Client: My target is a PilZ domain-containing protein from Heteroderinae: MTSSNNVAGIPSAPVSSALSSDAVQRLLRSDPYMAELVKGLPVCFAGIPHAKETERQQNFLHSIQTAKRLHIAIPSNGLNLYLNLTSEHLVPERNEVQFVSDLHFNGARVRLRGHVNARTLQGKVQIEMVQVQEHRQFSERLERRMVQLRAAALRL

The starting design is an antibody Fv: VH: EVQLVESGAEVKKPGASVKVSCKASGYTFTNHAIHWVRQAPGQRLEWMGWIDPANGETKYSQKFQDRVTITRDTSASTAYMELSSLRSEDTAIYYCARRGTVTATGEIRGGGPGLAYWGQGTLVTVSS VL: QSALTQPASVSGSPGQSITISCTGTSSAVGGSGYISWFQQHPGKAPKLMLYDVSKRASGVSSRFSGSKSGNTASLTISGLQAEDEADYYCSSSSFSGKLVFGGGTKLTVL

A model of the two together, with the target as the first chain:
Amino acid sequence: MTSSNNVAGIPSAPVSSALSSDAVQRLLRSDPYMAELVKGLPVCFAGIPHAKETERQQNFLHSIQTAKRLHIAIPSNGLNLYLNLTSEHLVPERNEVQFVSDLHFNGARVRLRGHVNARTLQGKVQIEMVQVQEHRQFSERLERRMVQLRAAALRL
Amino acid sequence: EVQLVESGAEVKKPGASVKVSCKASGYTFTNHAIHWVRQAPGQRLEWMGWIDPANGETKYSQKFQDRVTITRDTSASTAYMELSSLRSEDTAIYYCARRGTVTATGEIRGGGPGLAYWGQGTLVTVSS
Amino acid sequence: QSALTQPASVSGSPGQSITISCTGTSSAVGGSGYISWFQQHPGKAPKLMLYDVSKRASGVSSRFSGSKSGNTASLTISGLQAEDEADYYCSSSSFSGKLVFGGGTKLTVL
Repeated sequence: MTSSNNVAGIPSAPVSSALSSDAVQRLLRSDPYMAELVKGLPVCFAGIPHAKETERQQNFLHSIQTAKRLHIAIPSNGLNLYLNLTSEHLVPERNEVQFVSDLHFNGARVRLRGHVNARTLQGKVQIEMVQVQEHRQFSERLERRMVQLRAAALRL
Repeated sequence: EVQLVESGAEVKKPGASVKVSCKASGYTFTNHAIHWVRQAPGQRLEWMGWIDPANGETKYSQKFQDRVTITRDTSASTAYMELSSLRSEDTAIYYCARRGTVTATGEIRGGGPGLAYWGQGTLVTVSS
Repeated sequence: QSALTQPASVSGSPGQSITISCTGTSSAVGGSGYISWFQQHPGKAPKLMLYDVSKRASGVSSRFSGSKSGNTASLTISGLQAEDEADYYCSSSSFSGKLVFGGGTKLTVL
């Protein structure tokens, strides 16, 4: 097994003897939901649904900047997701927040990338595969992020 | 609570058009697609299409794509289905419907919830 | 567009268990593992019974269960009751929102 690009830029040793890039790619081709997520799906901010638009816009920014968490809805399929963000990036000139979240899709590790407009609260998400070597790094980052979020919640 | 309330029954002549409304309440209208499903007397359910209320994007069944137009008015929280060039076989009950909601943290499992919310149905009768 | 095939009718006596099948072709269903089931009584809108193959909708009796094997999903009704007499539809959906319904199965309780 040869590693491809490492997202974190860290050289990796071979990991799991049970998984290969070919096995993962075969699973992806057979899962129509994975294919749709790779193409990308429209999303919207789902927090505080009964509040005024300006209050929702402020809550959206607070959720990303302070809580590092984003509540989105995917209108096409009825899924609401609480995303724990591994990175977030404001693009003020486009009134846009770009973000990344590491998560599991039907048991497989994936990286979700998205953007949401801070005024309209509408956006798009798509997924990409996490390399086998990244699976260990992914699990470690997710666990560290969960510890951080628990610690932040306790201080509140 | 989530409610979908459709417009009243219609009687139309062949060749006319009909526009059925579906007013949504109890949720953020732009967060959930609205589907349209019809059922002729004694026949199966037929999916016609859906709209994403946030951006107006639609998808249509191949059977209806030449005659159906689905729109919405976000300020009124209302979706519309217009069927043109009506024929007698278009006599049916027309439903609007919305999927339920499944919430998850850090994962996506399953294909999402089914159509949990339905309008009361609008009978459209096409007769000469 | 993919077809979902259901038997036209099934019947059972009160207290029995019955199963309604829903089969798609591999090319038509295309890896869909997620089927919903609807019950429809005459003159009423469909009622969602199950989604994601086996998950019961809110308020649905545990007598209704679902399973999948290969390209066939199954709805099982145990302890059959007179009020279970209805039409039953399976459906599948894409993640981008397209739906297809099966042809429906009329359940008669004898």

How does it sit?

Consultant: The structures and binding effects here are all computed rather than measured, so they may be mistaken. Numbering is sequential along each chain, not by an antibody scheme.

CDR-H3 pairs with the target's backbone: heavy Val102 and Ala104 hydrogen-bond along target Gly78 to Tyr82, and heavy Gly106 and Ile108 along target His104 to Asn106. Heavy Ile108 also nestles against target Leu81, Leu103 and Phe105. Light Phe95 lies among target residues including Tyr33, Leu37, Leu41, Leu79 and Phe105. This is our first baseline.

Client: What about heavy glycine 26 to alanine and heavy threonine 30 to isoleucine?

Consultant: The pair is computed to be about neutral, so the baseline stays. In CDR-H1, position 26 has no lasting target contact either way, and isoleucine only grazes target Cys44 and Pro75, as threonine does. The added hydrophobic surface probably has little to bury against.

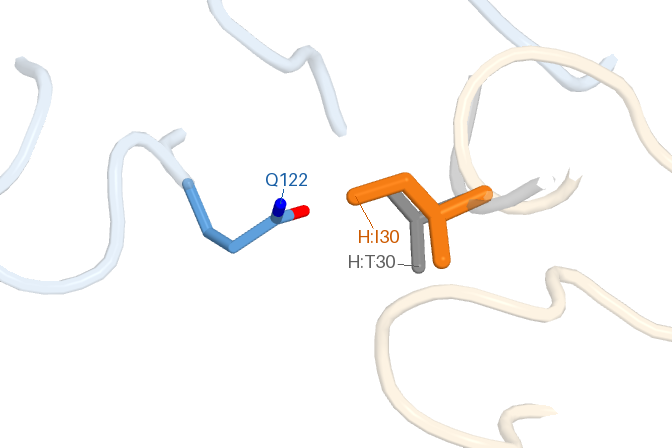
Heavy threonine 30 to isoleucine is shown with target Gln122, with the old side chain gray, the new one orange and the target blue. Each close-up shows one of several predicted models, with close polar atoms joined by dashes; the text goes by what most predictions agree on, which may be fewer bonds.

Client: And heavy arginine 99 to aspartate, heavy glycine 110 to proline and light glycine 30 to phenylalanine?

Consultant: They are predicted to destabilize the complex greatly. No reliable binding arrangement emerges. In the baseline, heavy Arg99 hydrogen-bonds to target Asn77's backbone, heavy Gly110's backbone bonds to target Asn106, and light Gly30 has no regular partner. Charge reversal or proline's rigidity could disturb CDR-H3, but the effects cannot be separated.

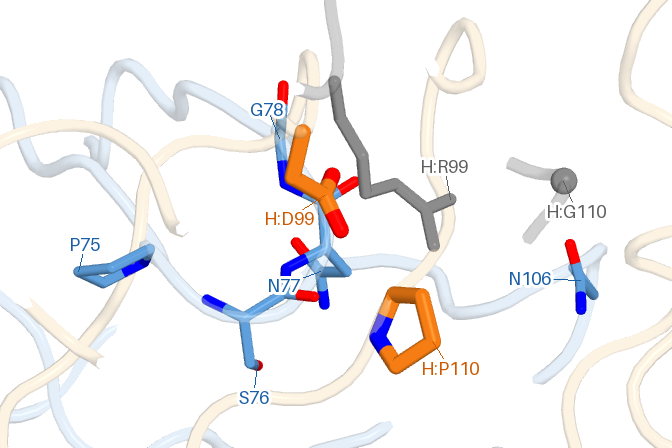
Heavy arginine 99 to aspartate and glycine 110 to proline are overlaid on the baseline pose near target Asn77 and Asn106.

Client: How about heavy glycine 106 to leucine, heavy proline 113 to valine and light glycine 30 to serine?

Consultant: This design is computed to be unfavorable. Heavy Leu106 keeps the backbone bond to target His104 and reaches target Leu142 and Met146, but heavy Val113 loses proline's contact with target Gly78. Light Ser30 stays off the interface. The new packing may not repay the cost of altering the loop's backbone preferences.

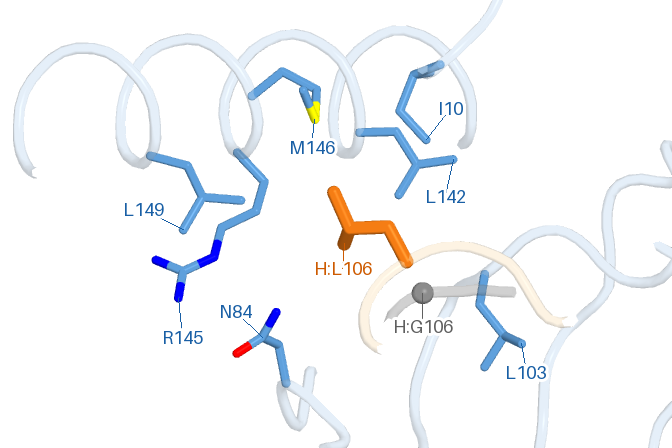
Heavy glycine 106 to leucine is shown with target Leu103, Leu142 and Met146.

Client: What happens with heavy asparagine 55 to threonine and heavy arginine 109 to tyrosine?

Consultant: Together they are predicted to destabilize the complex. Heavy Tyr109 rests against target Asn106, which arginine only skims, while heavy Thr55 loses a faint contact with target Pro42. Heavy Arg99's hydrogen bond shifts from target Asn77 to Ser76. These mixed changes don't clearly explain the result.

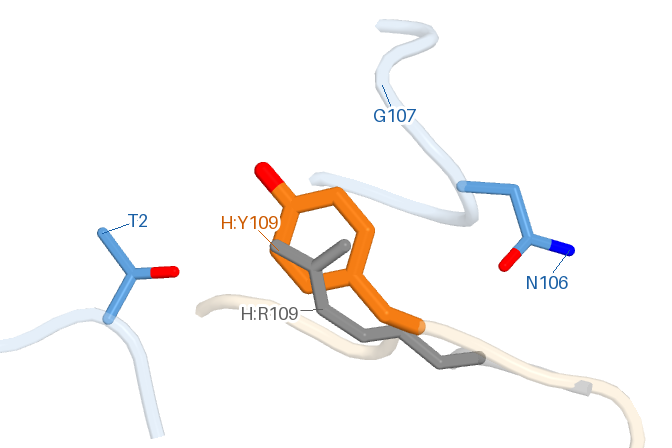
Heavy arginine 109 to tyrosine is shown with target Asn106 and Gly107.

Client: And heavy glycine 111 to leucine with light glycine 31 to lysine?

Consultant: That combination is computed to be unfavorable. Heavy Leu111 turns a glancing contact with target Tyr33 into packing, and the previously uninvolved light position 31 brushes target Ser30. However, heavy Pro113 leaves target Gly78, so leucine's bulk may displace the neighboring loop.

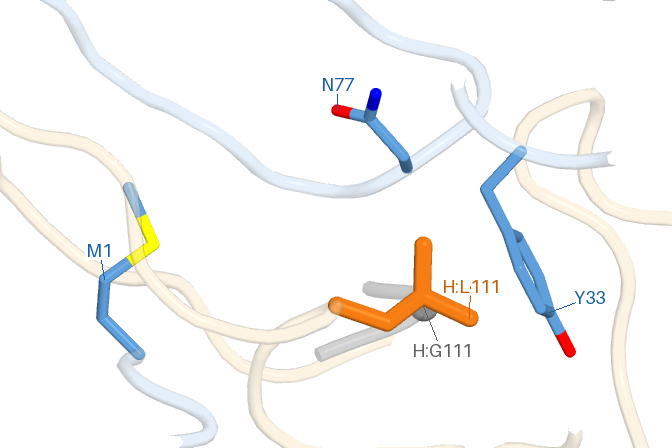
Heavy glycine 111 to leucine is shown with target Tyr33 and Asn77.

Client: What about heavy isoleucine 108 to proline and light glycine 31 to serine?

Consultant: These are computed to be strongly unfavorable, and the binder's placement becomes uncertain. Light Gly31 has no stable contact to lose, whereas heavy Ile108 supplies hydrophobic packing and backbone bonds to target His104 and Asn106. Proline lacks the amide hydrogen such pairing uses, making it the likelier cause.

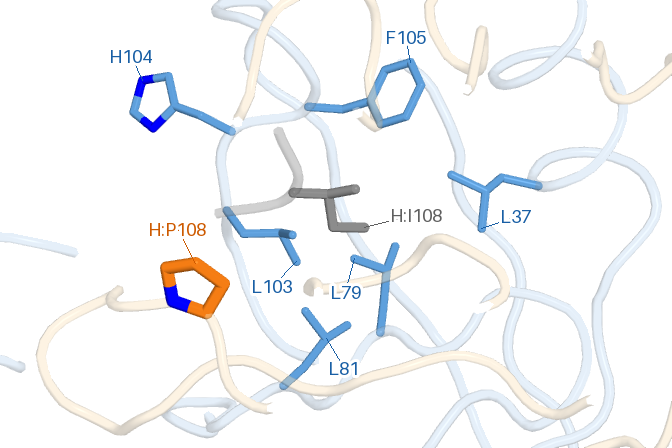
Heavy isoleucine 108 to proline is overlaid on the baseline pose near target Leu103, His104 and Phe105.

Client: And heavy valine 102 to isoleucine with heavy isoleucine 108 to proline?

Consultant: This pair is predicted to destabilize the complex severely, again leaving no dependable structure. The shared proline is the natural suspect. Heavy Val102 normally lies against target Leu79, and whether isoleucine fits there remains unknown.

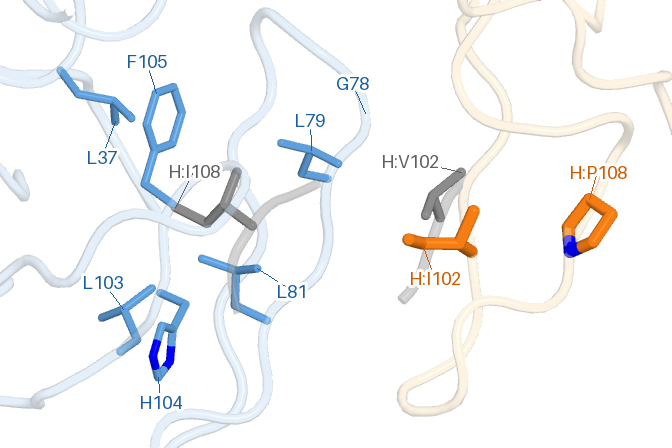
Heavy valine 102 to isoleucine and isoleucine 108 to proline are overlaid on the baseline pose near target Leu79, Leu81 and Phe105.

Client: How about heavy isoleucine 108 to asparagine and light serine 94 to arginine?

Consultant: The design is computed to be highly unfavorable, with no trustworthy contacts to inspect. Asparagine can make backbone bonds but would put a polar amide in the target's hydrophobic patch. Arginine might also crowd target Tyr33 and Glu36, which light Ser94 just reaches.

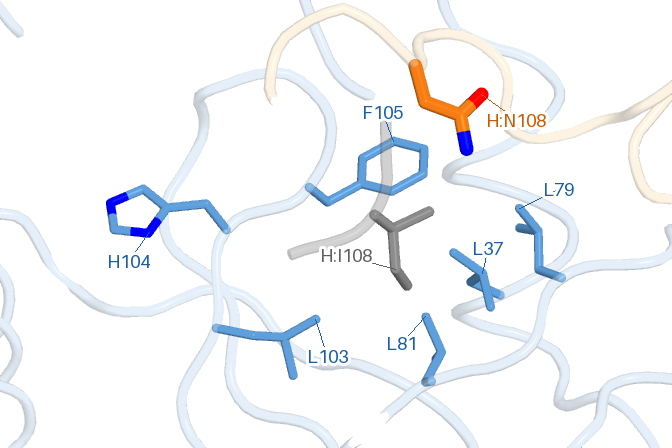
Heavy isoleucine 108 to asparagine is overlaid on the baseline pose near target Leu81, Leu103 and Phe105.

Client: And heavy isoleucine 108 to leucine with light serine 94 to aspartate?

Consultant: They are predicted to destabilize the complex. Heavy Leu108 retains the backbone bonds and the contact with target Phe105, but trades target Leu81 and Leu103 for Leu79, suggesting that branching matters. Light Asp94 grazes target Pro32 instead of Tyr33 and Glu36, perhaps repelled by the glutamate. Either edit could be responsible.

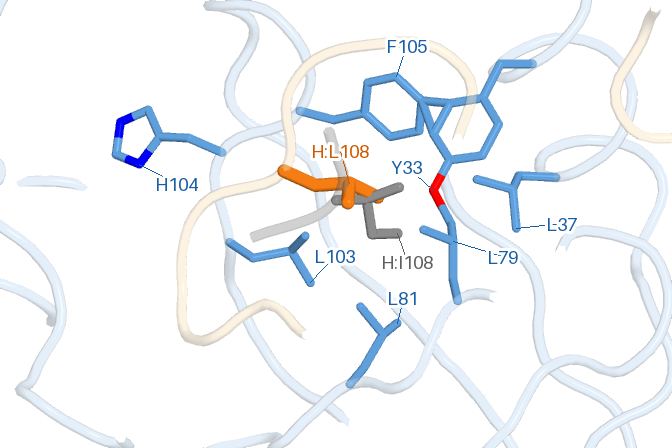
Heavy isoleucine 108 to leucine is shown with target Leu79, Leu81, Leu103 and Phe105.

Client: What about heavy asparagine 55 to aspartate and heavy arginine 99 to histidine?

Consultant: The result is computed to be very unfavorable, and the complex cannot be modelled with confidence. Heavy Asn55 hardly meets target Pro42, while histidine may be too short to replace heavy Arg99 against target Asn77. Both designs replacing that arginine fare badly, though neither isolates it.

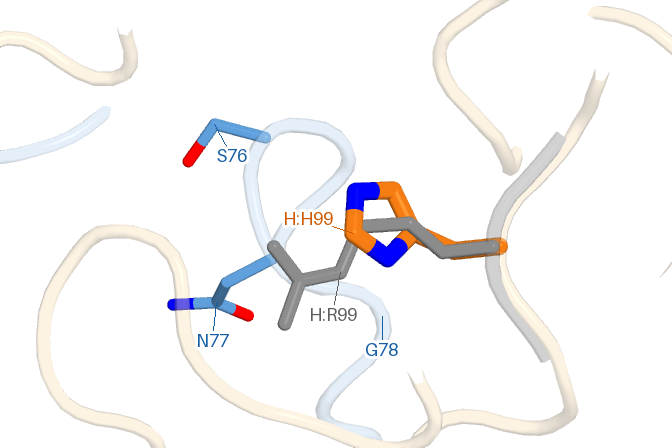
Heavy arginine 99 to histidine is overlaid on the baseline pose near target Ser76, Asn77 and Gly78.

Client: And heavy threonine 105 to valine with heavy proline 113 to glycine?

Consultant: These are predicted to stabilize the complex, and both enter the baseline. Heavy Val105 swaps a hydroxyl for a methyl, keeping target Tyr82 and adding contacts with target Leu149 and Arg150. Heavy Gly113 exchanges packing against target Gly78 for a backbone hydrogen bond with target Asn77, plausibly helped by its flexibility and free amide hydrogen. Light Ser32 gains a bond to target Asp31, although heavy Gly106 loses its bond to target His104. Neither edit can take sole credit.

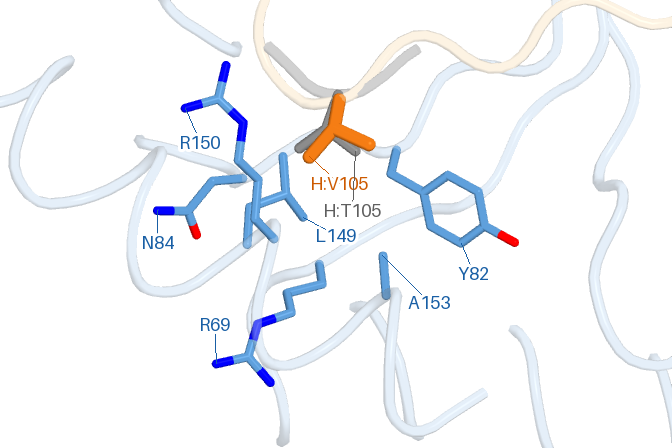
Heavy threonine 105 to valine is shown with target Tyr82, Leu149 and Arg150.

Client: How about heavy arginine 109 to phenylalanine and light serine 32 to proline?

Consultant: Against the new baseline, they are computed to be unfavorable, so neither is kept. Light Pro32, lacking serine's hydroxyl, loses the hydrogen bond to target Asp31 and the packing against target Tyr33. Heavy Phe109 gives up a marginal contact with target Asn106. Those uncompensated losses may explain the outcome.

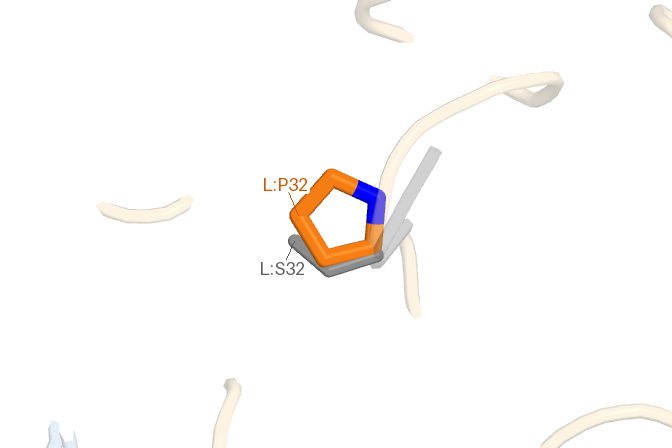
Light serine 32 to proline is shown with the old binder overlaid on the new pose and no target residue near enough to draw.

Client: And heavy glycine 111 to alanine with light serine 32 to arginine?

Consultant: This design is computed to be favorable and becomes the baseline. Heavy Ala111 sets a methyl against target Tyr33, which glycine scarcely reaches. Light Arg32 loses the bond to target Asp31 and only skims that region. Alanine looks the likelier contributor, perhaps fitting where leucine is too bulky, but that is an inference from paired edits.

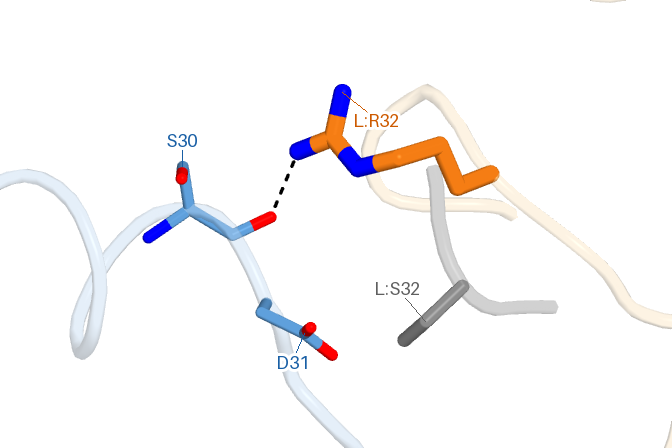
Light serine 32 to arginine is shown near target Ser30 and Asp31, with the old binder overlaid on the new pose.

Client: What about heavy asparagine 31 to glutamine, heavy valine 105 to glutamate and light arginine 32 to serine?

Consultant: Together they are predicted to stabilize the complex, and all are carried forward. The longer heavy Gln31 keeps target Ala73 and reaches target Ala46, hydrogen-bonding to its backbone. Heavy Glu105 still lies against target Tyr82, while its carboxylate forms a salt bridge with target Arg69; it also bonds to target Asn84. Restored light Ser32 bonds to the backbone of target Ser30 and Asp31. Each edit adds polar contacts, so any could contribute.

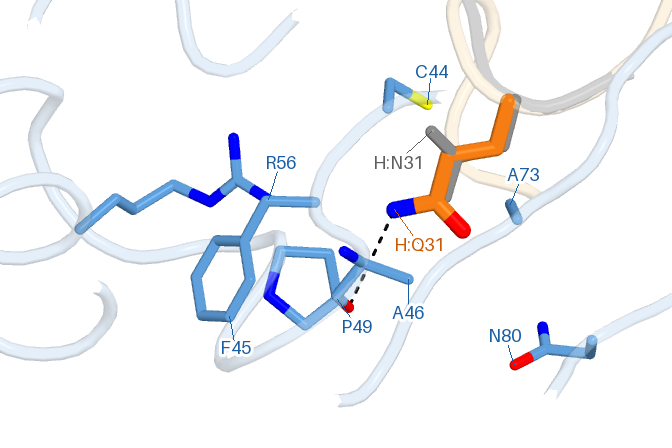
Heavy asparagine 31 to glutamine is shown with target Ala46, Pro49 and Ala73.

Client: Which design is best overall?

Consultant: That last one, which is computed to be far more favorable than the start, with a confidently modelled interface. It differs by heavy Gln31, Glu105, Ala111 and Gly113: VH: EVQLVESGAEVKKPGASVKVSCKASGYTFTQHAIHWVRQAPGQRLEWMGWIDPANGETKYSQKFQDRVTITRDTSASTAYMELSSLRSEDTAIYYCARRGTVTAEGEIRGAGGGLAYWGQGTLVTVSS VL: QSALTQPASVSGSPGQSITISCTGTSSAVGGSGYISWFQQHPGKAPKLMLYDVSKRASGVSSRFSGSKSGNTASLTISGLQAEDEADYYCSSSSFSGKLVFGGGTKLTVL

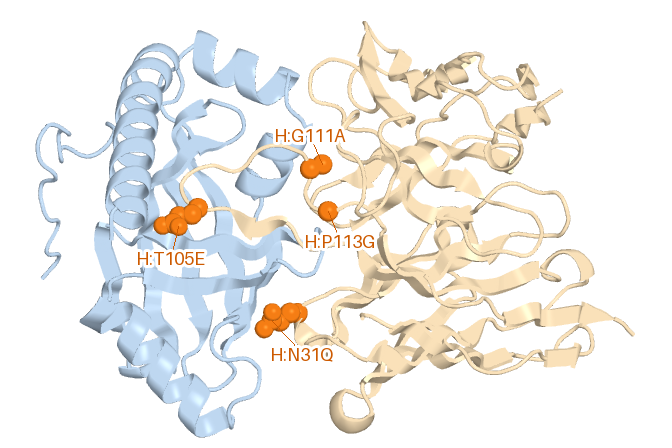
The final complex is shown with the target pale blue, the binder pale orange and side chains differing from the start as orange spheres.

Client: So what does this target want from a binder?

Consultant: The predictions favor a CDR-H3 that pairs with the target's backbone through heavy positions 102, 104, 106 and 108, with isoleucine at 108 filling the hydrophobic patch and heavy Arg99 beside target Asn77. Aromatic light Phe95 is extensively engaged, though no edit tests it.

Around that core, they favor glutamate at heavy 105 facing target Arg69, glutamine at heavy 31, small alanine at heavy 111, flexible glycine at heavy 113 and hydrogen-bonding serine at light 32. They disfavor designs that replace heavy Arg99 or Ile108, introduce proline into the contacting loops, put a charge at light 94, or add large hydrophobic groups at heavy 106, 109 or 111. Because every design combines edits, these individual preferences remain inferences.